# A nanobody against a phage head-tail adapter, one mutation at a time

The starting design is a nanobody of 123 residues that sits with all three binding loops, or CDRs, against strands and neighboring loops of a phage head-tail adapter protein from Bacillales.

Target sequence: MMWRSVVGLIPVTIEKNEYKENVPVDGTPREVMCDVKSVGAREFYQAAAVGMKPEIIIAVRKVEYQDEPKLRYEGTVYHVVRTYSKNGEVLELTCSRFPMGG

Starting nanobody: QLQLQESGPGLVKPSETLSLTCTVSGGSIITYNYWWGWIRQPPGKGLEWIGDIYMGIFPYYNPSLENRVTISVDTSKNQFSLKLSSVTAADTAVYYCARIKGFYEGGPDITVRGQGTLVTVSS

Predicted starting complex, target first:
């Protein structure tokens, strides 16, 4: 792990709107160092263009992760759709751009 | 208090589809940071993760089973379901539904589990 990249971890709270519906509310991104493991941006972008659920794997130090369900990486907001604890010190976050509908 | 209850037939014929439903009470199955899924234990063997679903739209399946597995949700009933097609005697097991927090080298981090239901595949 080289920890050469930066990711903004986005906390989300569930609040009620004026119709008493539960809605997610994004908080302020918190930047931490990370490493990026998976497919390149071109393959990720091409999958998104055809409605696929593109995935990127971002590794962070486990102690720096506070169960944030979203993150921002290089200008793109992703949902954390899977976590994997490799060795108790590193957490791998599988990320997807949710609105890939269907 | 969060509770998970499996339901479905305990006997399934070979080549047919095994279908189970998990009814969840005490919390929503549409919840950040939790995965809702199925595990099984064949007689005399260890636990095997079948698959799970996140936020009702992101399914993940064990690669050894993915051609035969579908996990789906019914958010209005707060239920999630398993369909396993083309069953054989090897699919005989106790099936559990579960809430999963994350994964590690030893498998899923199961935070809550149902009581389990035996499904026998037999003529």
């Amino acid at each position: 792990m080289m920890w050469r990249s930066v990711v903004g971890l986005i906390p989300v709270t569930i609040e009620k709107n004026e119709y008493k519906e539960n809605v997610p509310v994004d908080g302020t991104p918190r930047e931490v160092m990370c490493d990026v493991k998976s497919v390149g941006a071109r393959e990720f972008y091409q999958a998104a263009a055809v409605g696929m659920k593109p995935e990127i794997i971002i590794a962070v130090r486990k102690v720096e992760y506070q169960d944030e369900p979203k993150l921002r990486y290089e200008g793109t907001v992703y949902h954390v759709v899977r976590t994997y604890s490799k060795n108790g010190e590193v957490l791998e976050l599988t990320c997807s751009r949710f609105p890939m509908g269907g | 208090q969060l509770q998970l209850q499996e339901s479905g037939p305990g006997l399934v014929k070979p080549s047919e589809t095994l279908s189970l439903t998990c009814t969840v009470s005490g919390g929503s199955i549409i919840t950040y940071n939790y995965w809702w899924g199925w595990i099984r234990q064949p007689p005399g063997k260890g636990l095997e993760w079948i698959g799970d679903i996140y936020m009702g739209i992101f399914p993940y399946y064990n690669p050894s089973l993915e051609n035969r597995v579908t996990i789906s949700v019914d958010t209005s009933k707060n239920q999630f379901s398993l369909k396993l097609s083309s069953v054989t005697a090897a699919d005989t097991a106790v099936y559990y539904c579960a809430r999963i927090k994350g994964f590690y080298e030893g498998g899923p981090d199961i935070t809550v589990r149902g009581q389990g239901t035996l499904v026998t595949v037999s003529s």

Residues are numbered sequentially along each chain, with no antibody scheme. In CDR1, Tyr32 rests on target Val12 and Pro69, and Trp35 lies against target Val81 and Arg82. CDR2 gathers hydrophobic side chains around target Val81 and Phe98, while CDR3 forms backbone hydrogen bonds with a target strand. Salt bridges join binder Asp52 to target Arg82 and binder Lys101 to target Asp67.

Every structure here, like every gain, loss or unchanged result, is computed rather than measured. Each trial is compared with the parent, the best design up to that point.

## CDR3 and the target strand

What does F103V do, given that binder Phe103 leans on target Arg82 and shares backbone hydrogen bonds with Thr83 and Ser85?

The modelled interaction gets much weaker, and the starting design remains the parent. The variant cannot be placed reliably on the target. Valine has the same backbone groups, so the likely problem is the missing ring, which may steady the loop against Arg82.

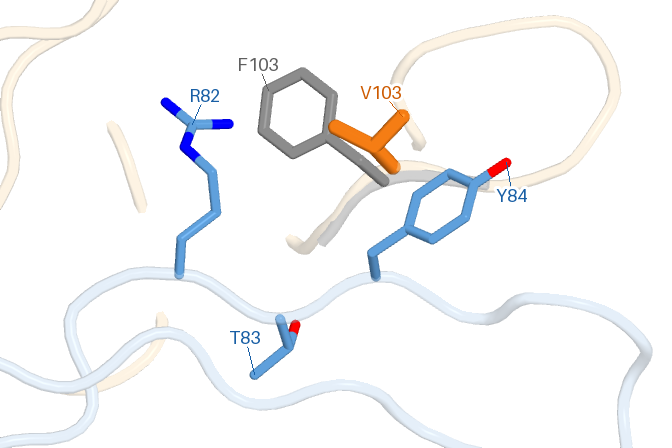
F103V laid onto the parent's pose near target Arg82, Thr83 and Tyr84, with the old side chain gray, the new one orange and target residues blue. Dashes in these pictures mark polar contacts in a single prediction; the description keeps to bonds found in a majority of the models.

## CDR1 beside target Asp67 and Pro69

Binder Asn33 touches target Asp67 and hydrogen-bonds to its backbone. How does N33L fare?

It brings a large predicted gain and becomes the parent. Leu33 gives up the hydrogen bond but lies against both Asp67 and Pro69, and covering the nonpolar proline ring probably more than repays that cost. Elsewhere, binder Tyr60 picks up target Met52, while binder Phe58 leaves target Ser96.

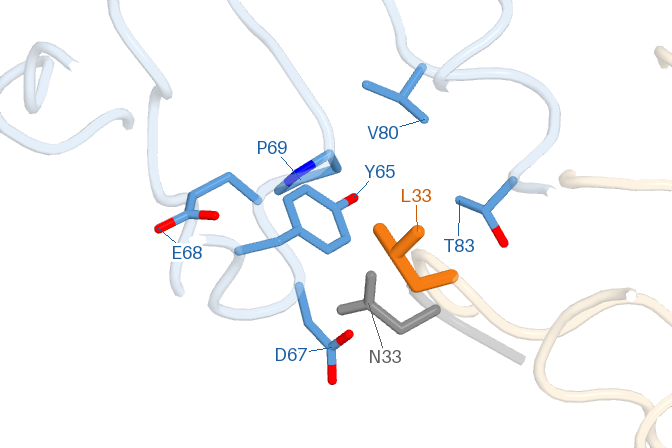
N33L among target Tyr65, Asp67, Pro69 and Val80.

What happens when L33R puts a positive charge where binder Leu33 meets target Asp67 and Pro69?

The calculation strongly disfavors it, so leucine stays. No dependable binding arrangement emerges. Although an acidic residue is nearby, arginine may be too long and polar for the space beside Pro69.

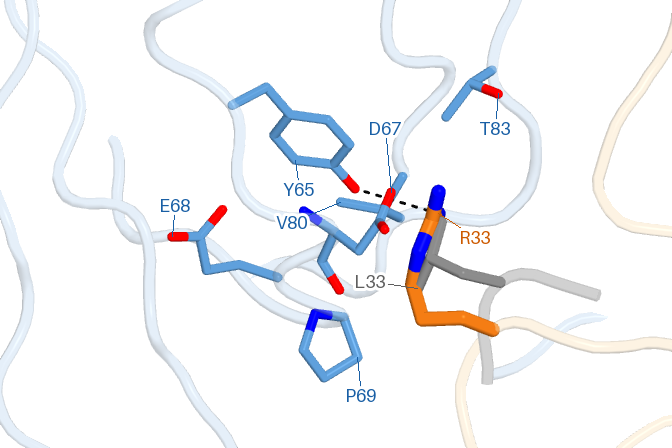
L33R near target Asp67, Glu68 and Pro69.

And what if L33Q replaces the same leucine, against target Asp67 and Pro69, with an uncharged amide?

This too is predicted to weaken binding greatly, and the nanobody's placement becomes uncertain. Glutamine plausibly lacks leucine's nonpolar tip while being too long to reproduce asparagine's hydrogen bond.

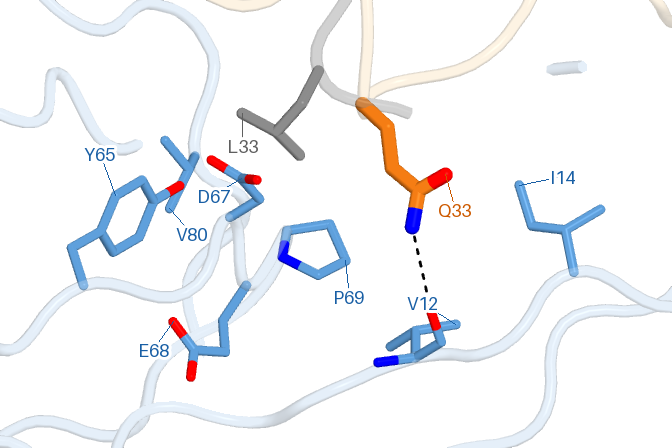
L33Q with target Val12, Ile14, Asp67 and Pro69.

## CDR2 and its surroundings

In the current parent, binder Ile57 rests against target Met100. Does the polar replacement I57N matter?

Predicted binding is essentially unchanged, and the parent is kept. Asn57 only grazes target Gly101, and binder Leu33 adds a contact with target Tyr65. The isoleucine's contact near the end of the target chain appears dispensable.

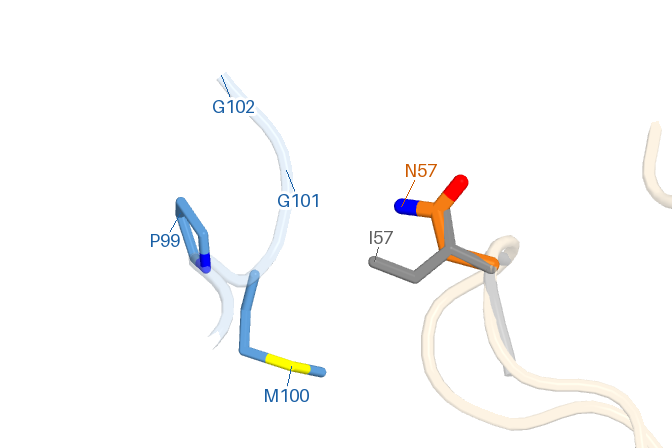
I57N beside target Pro99, Met100 and Gly101.

Binder Asp52 forms a salt bridge with target Arg82. What comes of D52W?

The result is a large predicted loss, with no trustworthy model of the complex. Tryptophan can stack against arginine, but here it removes the charge pairing and probably crowds a site that suits a short side chain.

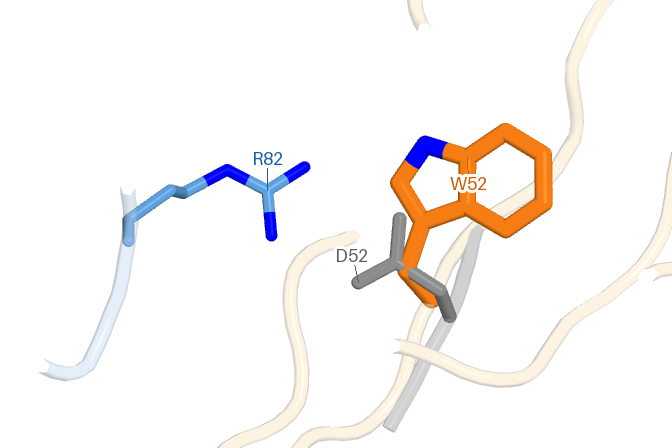
D52W laid onto the parent's pose, with target Arg82.

How does the design respond to M55V, at a binder methionine that now contacts target Met100?

The modelled interaction becomes far weaker, and the new contacts cannot be assigned with confidence. A short, branched valine may fail to reach Met100, or it may disturb the shape of CDR2.

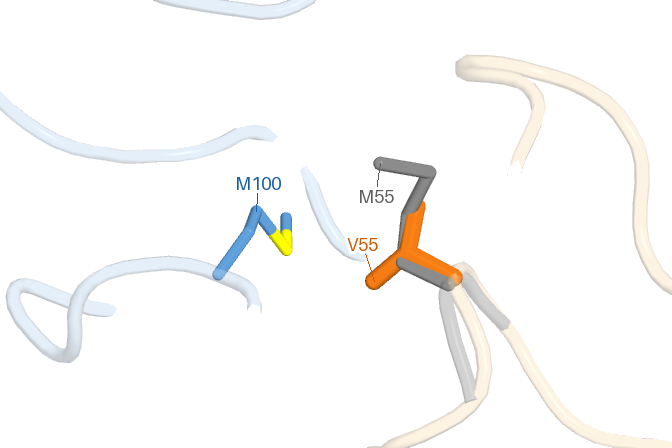
M55V laid onto the parent's pose, with target Met100.

Binder Pro59 only brushes target Val50 and Met52. What is the effect of P59T?

It is heavily disfavored by the calculation, which finds no convincing placement. Such light contacts do not explain so large an effect. Proline restricts the backbone, so its role may be to hold the loop in shape.

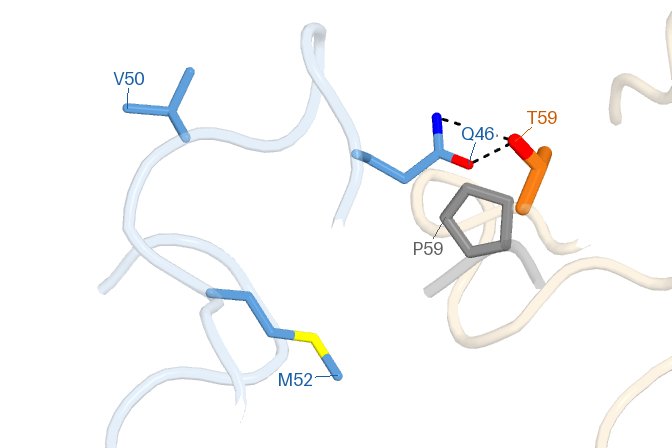
P59T near target Gln46, Val50 and Met52.

## CDR1 at position 33

What does L33V do, putting a smaller nonpolar residue where binder Leu33 touches target Asp67 and Pro69?

Predicted binding drops steeply, and Leu33 is retained. The variant has no well-defined position on the target. Nonpolar character alone is apparently insufficient: valine branches closer to the backbone and probably lacks leucine's reach.

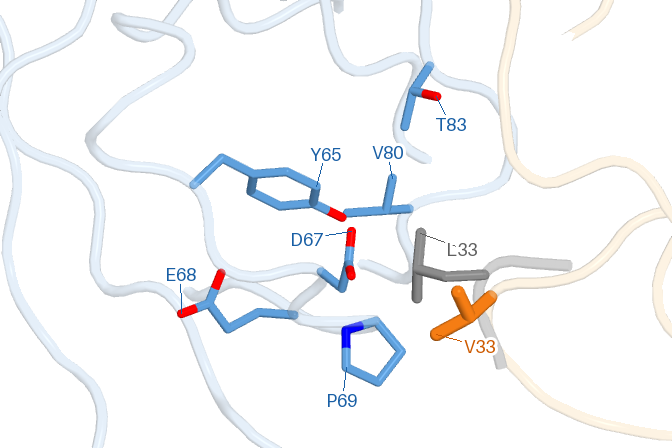
L33V among target Tyr65, Asp67 and Pro69.

## CDR2, CDR3 and the target loop from Phe44 to Met52

Binder Tyr60 lies against target Met52 and Arg82. What follows when Y60F removes its hydroxyl?

The modelled interaction gets stronger, and this design, carrying N33L and Y60F, becomes the parent. Phe60 keeps both contacts and adds target Ala49. Binder framework residues Trp49 and Pro63 now meet target Phe44, and binder Pro108 meets target Tyr45. Losing the hydroxyl may let this largely nonpolar target loop settle closer.

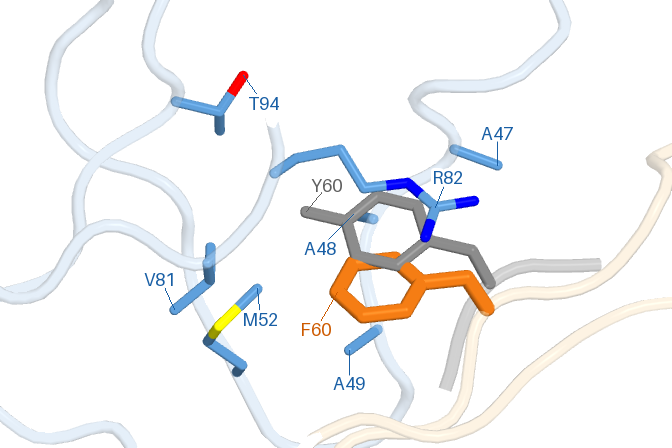
Y60F with target Ala47, Ala48, Ala49, Met52 and Arg82.

In this parent, binder Pro59 shares a backbone hydrogen bond with target Val50. How does P59T fare in that setting?

Again there is a large predicted loss. Thr59 makes no lasting contact with the target, binder Trp49 loses target Phe44, and binder Phe103 and Pro108 lose target Tyr45. Threonine also has a backbone carbonyl, which suggests that proline's contribution is to position it.

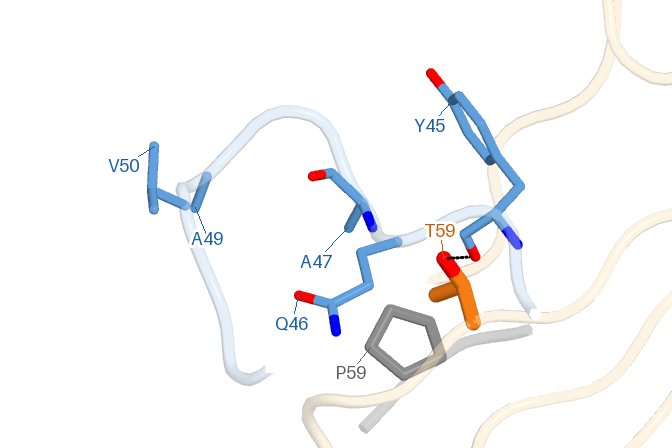
P59T beside target Tyr45, Ala49 and Val50.

Binder Phe58 contacts target Met52, Phe98 and Met100. What difference does the larger ring of F58W make?

The calculation finds little to choose between them, so Phe58 stays. Trp58 keeps Met52 and exchanges the other partners for target His79, Val81 and Pro99. One set of contacts seems to compensate for the other.

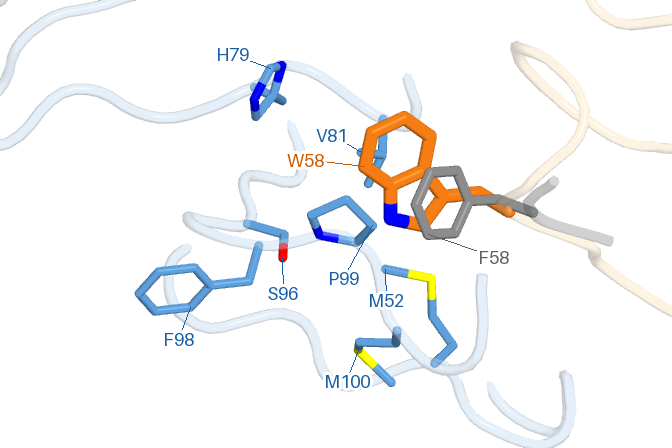
F58W among target Met52, His79, Val81, Phe98 and Pro99.

In CDR3, Gly107 makes only glancing contact with target Tyr45. What happens when G107K adds a long, charged side chain?

The mutation is predicted to weaken binding and is not kept. Lys107 finds no steady partner. Binder Glu105 gains a backbone hydrogen bond with target Ser85, but binder Trp49 loses target Phe44 and Tyr45, and binder Pro63 also loses Phe44. A side chain here may shift CDR3 at the expense of the framework contacts.

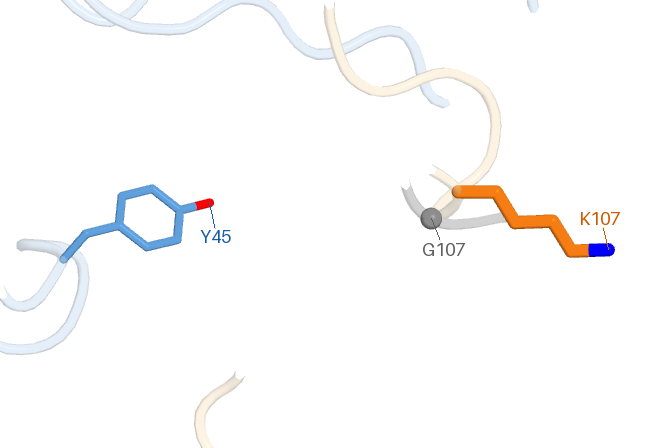
G107K next to target Tyr45.

What about P59A, which puts a small residue at the binder proline whose backbone bonds to target Val50?

The modelled interaction is much weaker, and no reliable bound structure results. Since alanine fares poorly as threonine does, the likely cause is the loss of proline's ring and the backbone constraint it imposes.

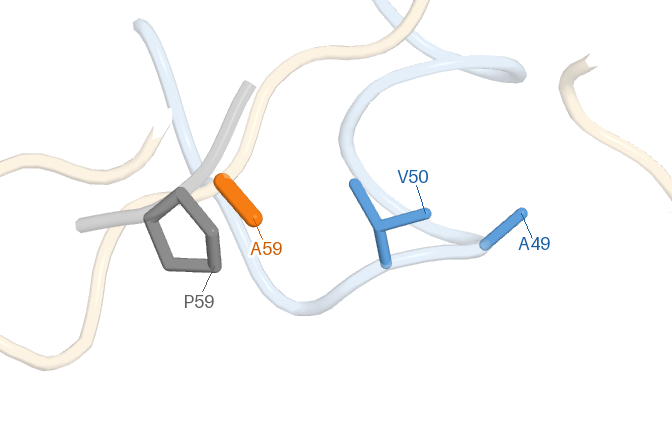
P59A next to target Ala49 and Val50.

Binder Tyr54 sits against target Val81. How does removing this hydroxyl, with Y54F, play out?

It is predicted to weaken binding sharply. Phe54 still touches Val81, while binder Leu33 gains target Glu68 and binder Pro108 loses target Tyr45. These modest shifts do not account for the size of the effect. The same chemical change thus has opposite predicted consequences at positions 54 and 60.

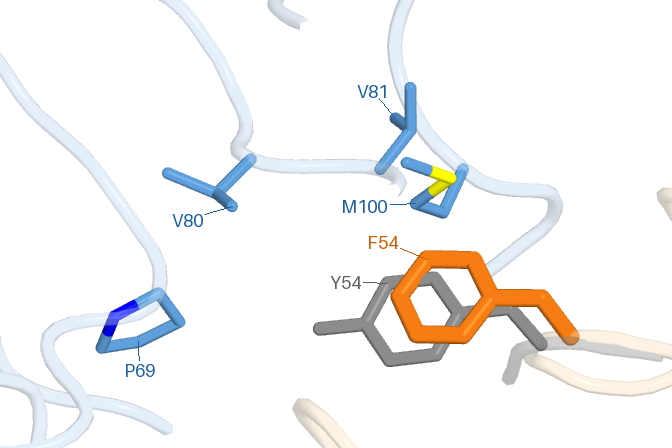
Y54F with target Pro69, Val80, Val81 and Met100.

What does G107V do, placing a nonpolar side chain where binder Gly107 skims target Tyr45?

The calculation disfavors it by a wide margin. Val107 has no persistent target contact. Binder Tyr104 gains target Asn87, and binder Glu105 forms a backbone hydrogen bond with target Ser85. However, binder Trp49 and Pro63 leave target Phe44, and binder Phe103 leaves Tyr45. Lysine and valine cause similar rearrangements, suggesting that glycine's small size or flexibility is what counts.

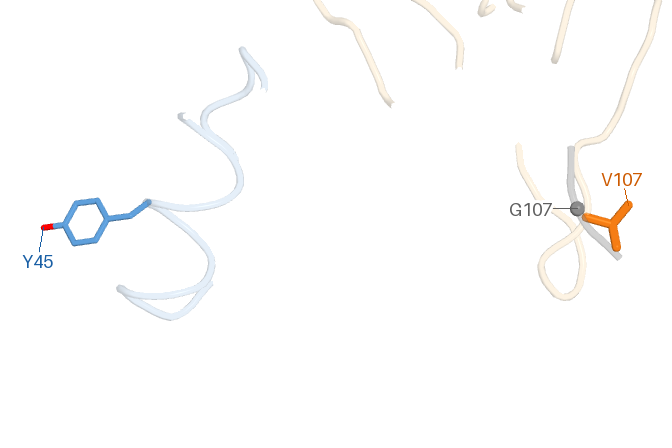
G107V next to target Tyr45.

## CDR1 and the target strand

Binder Trp35 covers target Val81 and Arg82 and hydrogen-bonds to the Val81 backbone. How does W35Y compare?

It gives a predicted loss, and the parent stands. Tyr35 keeps those contacts and adds a hydrogen bond to the Arg82 backbone. Binder Leu33 gains target Val80, while binder Pro108 loses target Tyr45. Tryptophan's broader ring may be worth more here than the extra bond.

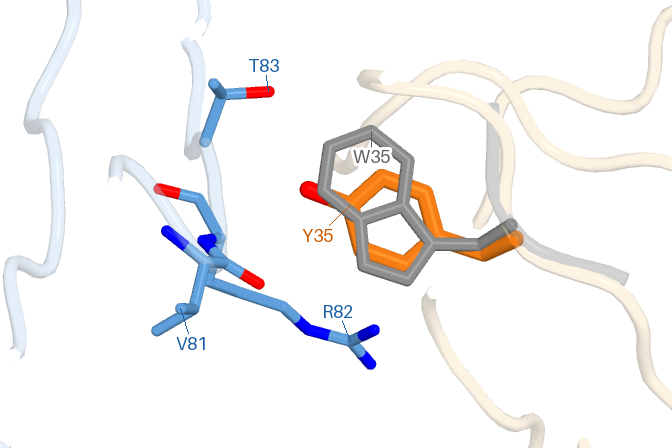
W35Y against target Val81, Arg82 and Thr83.

## The interface as a whole

The best design carries N33L and Y60F. Its predicted binding is much stronger than that of the starting design, though the modelled interface is only moderately certain.

Final nanobody: QLQLQESGPGLVKPSETLSLTCTVSGGSIITYLYWWGWIRQPPGKGLEWIGDIYMGIFPFYNPSLENRVTISVDTSKNQFSLKLSSVTAADTAVYYCARIKGFYEGGPDITVRGQGTLVTVSS

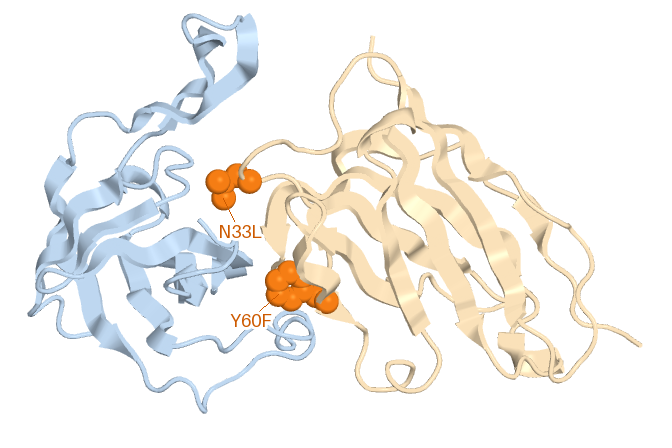
The whole final complex, with the target pale blue, the binder pale orange and the side chains changed by N33L and Y60F as orange spheres.

The predictions favor a binder that surrounds target Val81 and Arg82 with aromatic rings, here Trp35, Tyr54, Phe60 and Phe103, and offers Arg82 a short acidic partner, Asp52. Backbone pairing between binder Phe103 and target Thr83 and Ser85 continues the interface along the strand. Beside target Asp67 and Pro69, leucine is the preferred residue among those tried at binder position 33, probably for both its reach and its nonpolar surface.

At the target loop from Phe44 to Met52, the calculations favor a ring without a hydroxyl at binder position 60, a rigid proline at 59 and a glycine at 107. This combination accompanies contacts from binder Trp49, Pro63 and Pro108 to the target's Phe44 and Tyr45 patch. Binder positions 57 and 58 look more forgiving, each accepting the one replacement tried.

The predictions argue against arginine, glutamine or valine at binder position 33, tryptophan at 52, and smaller residues at 35, 54, 55 or 103. They also discourage replacing Pro59 or Gly107, which seem to shape the binding loops despite making little direct contact with the target.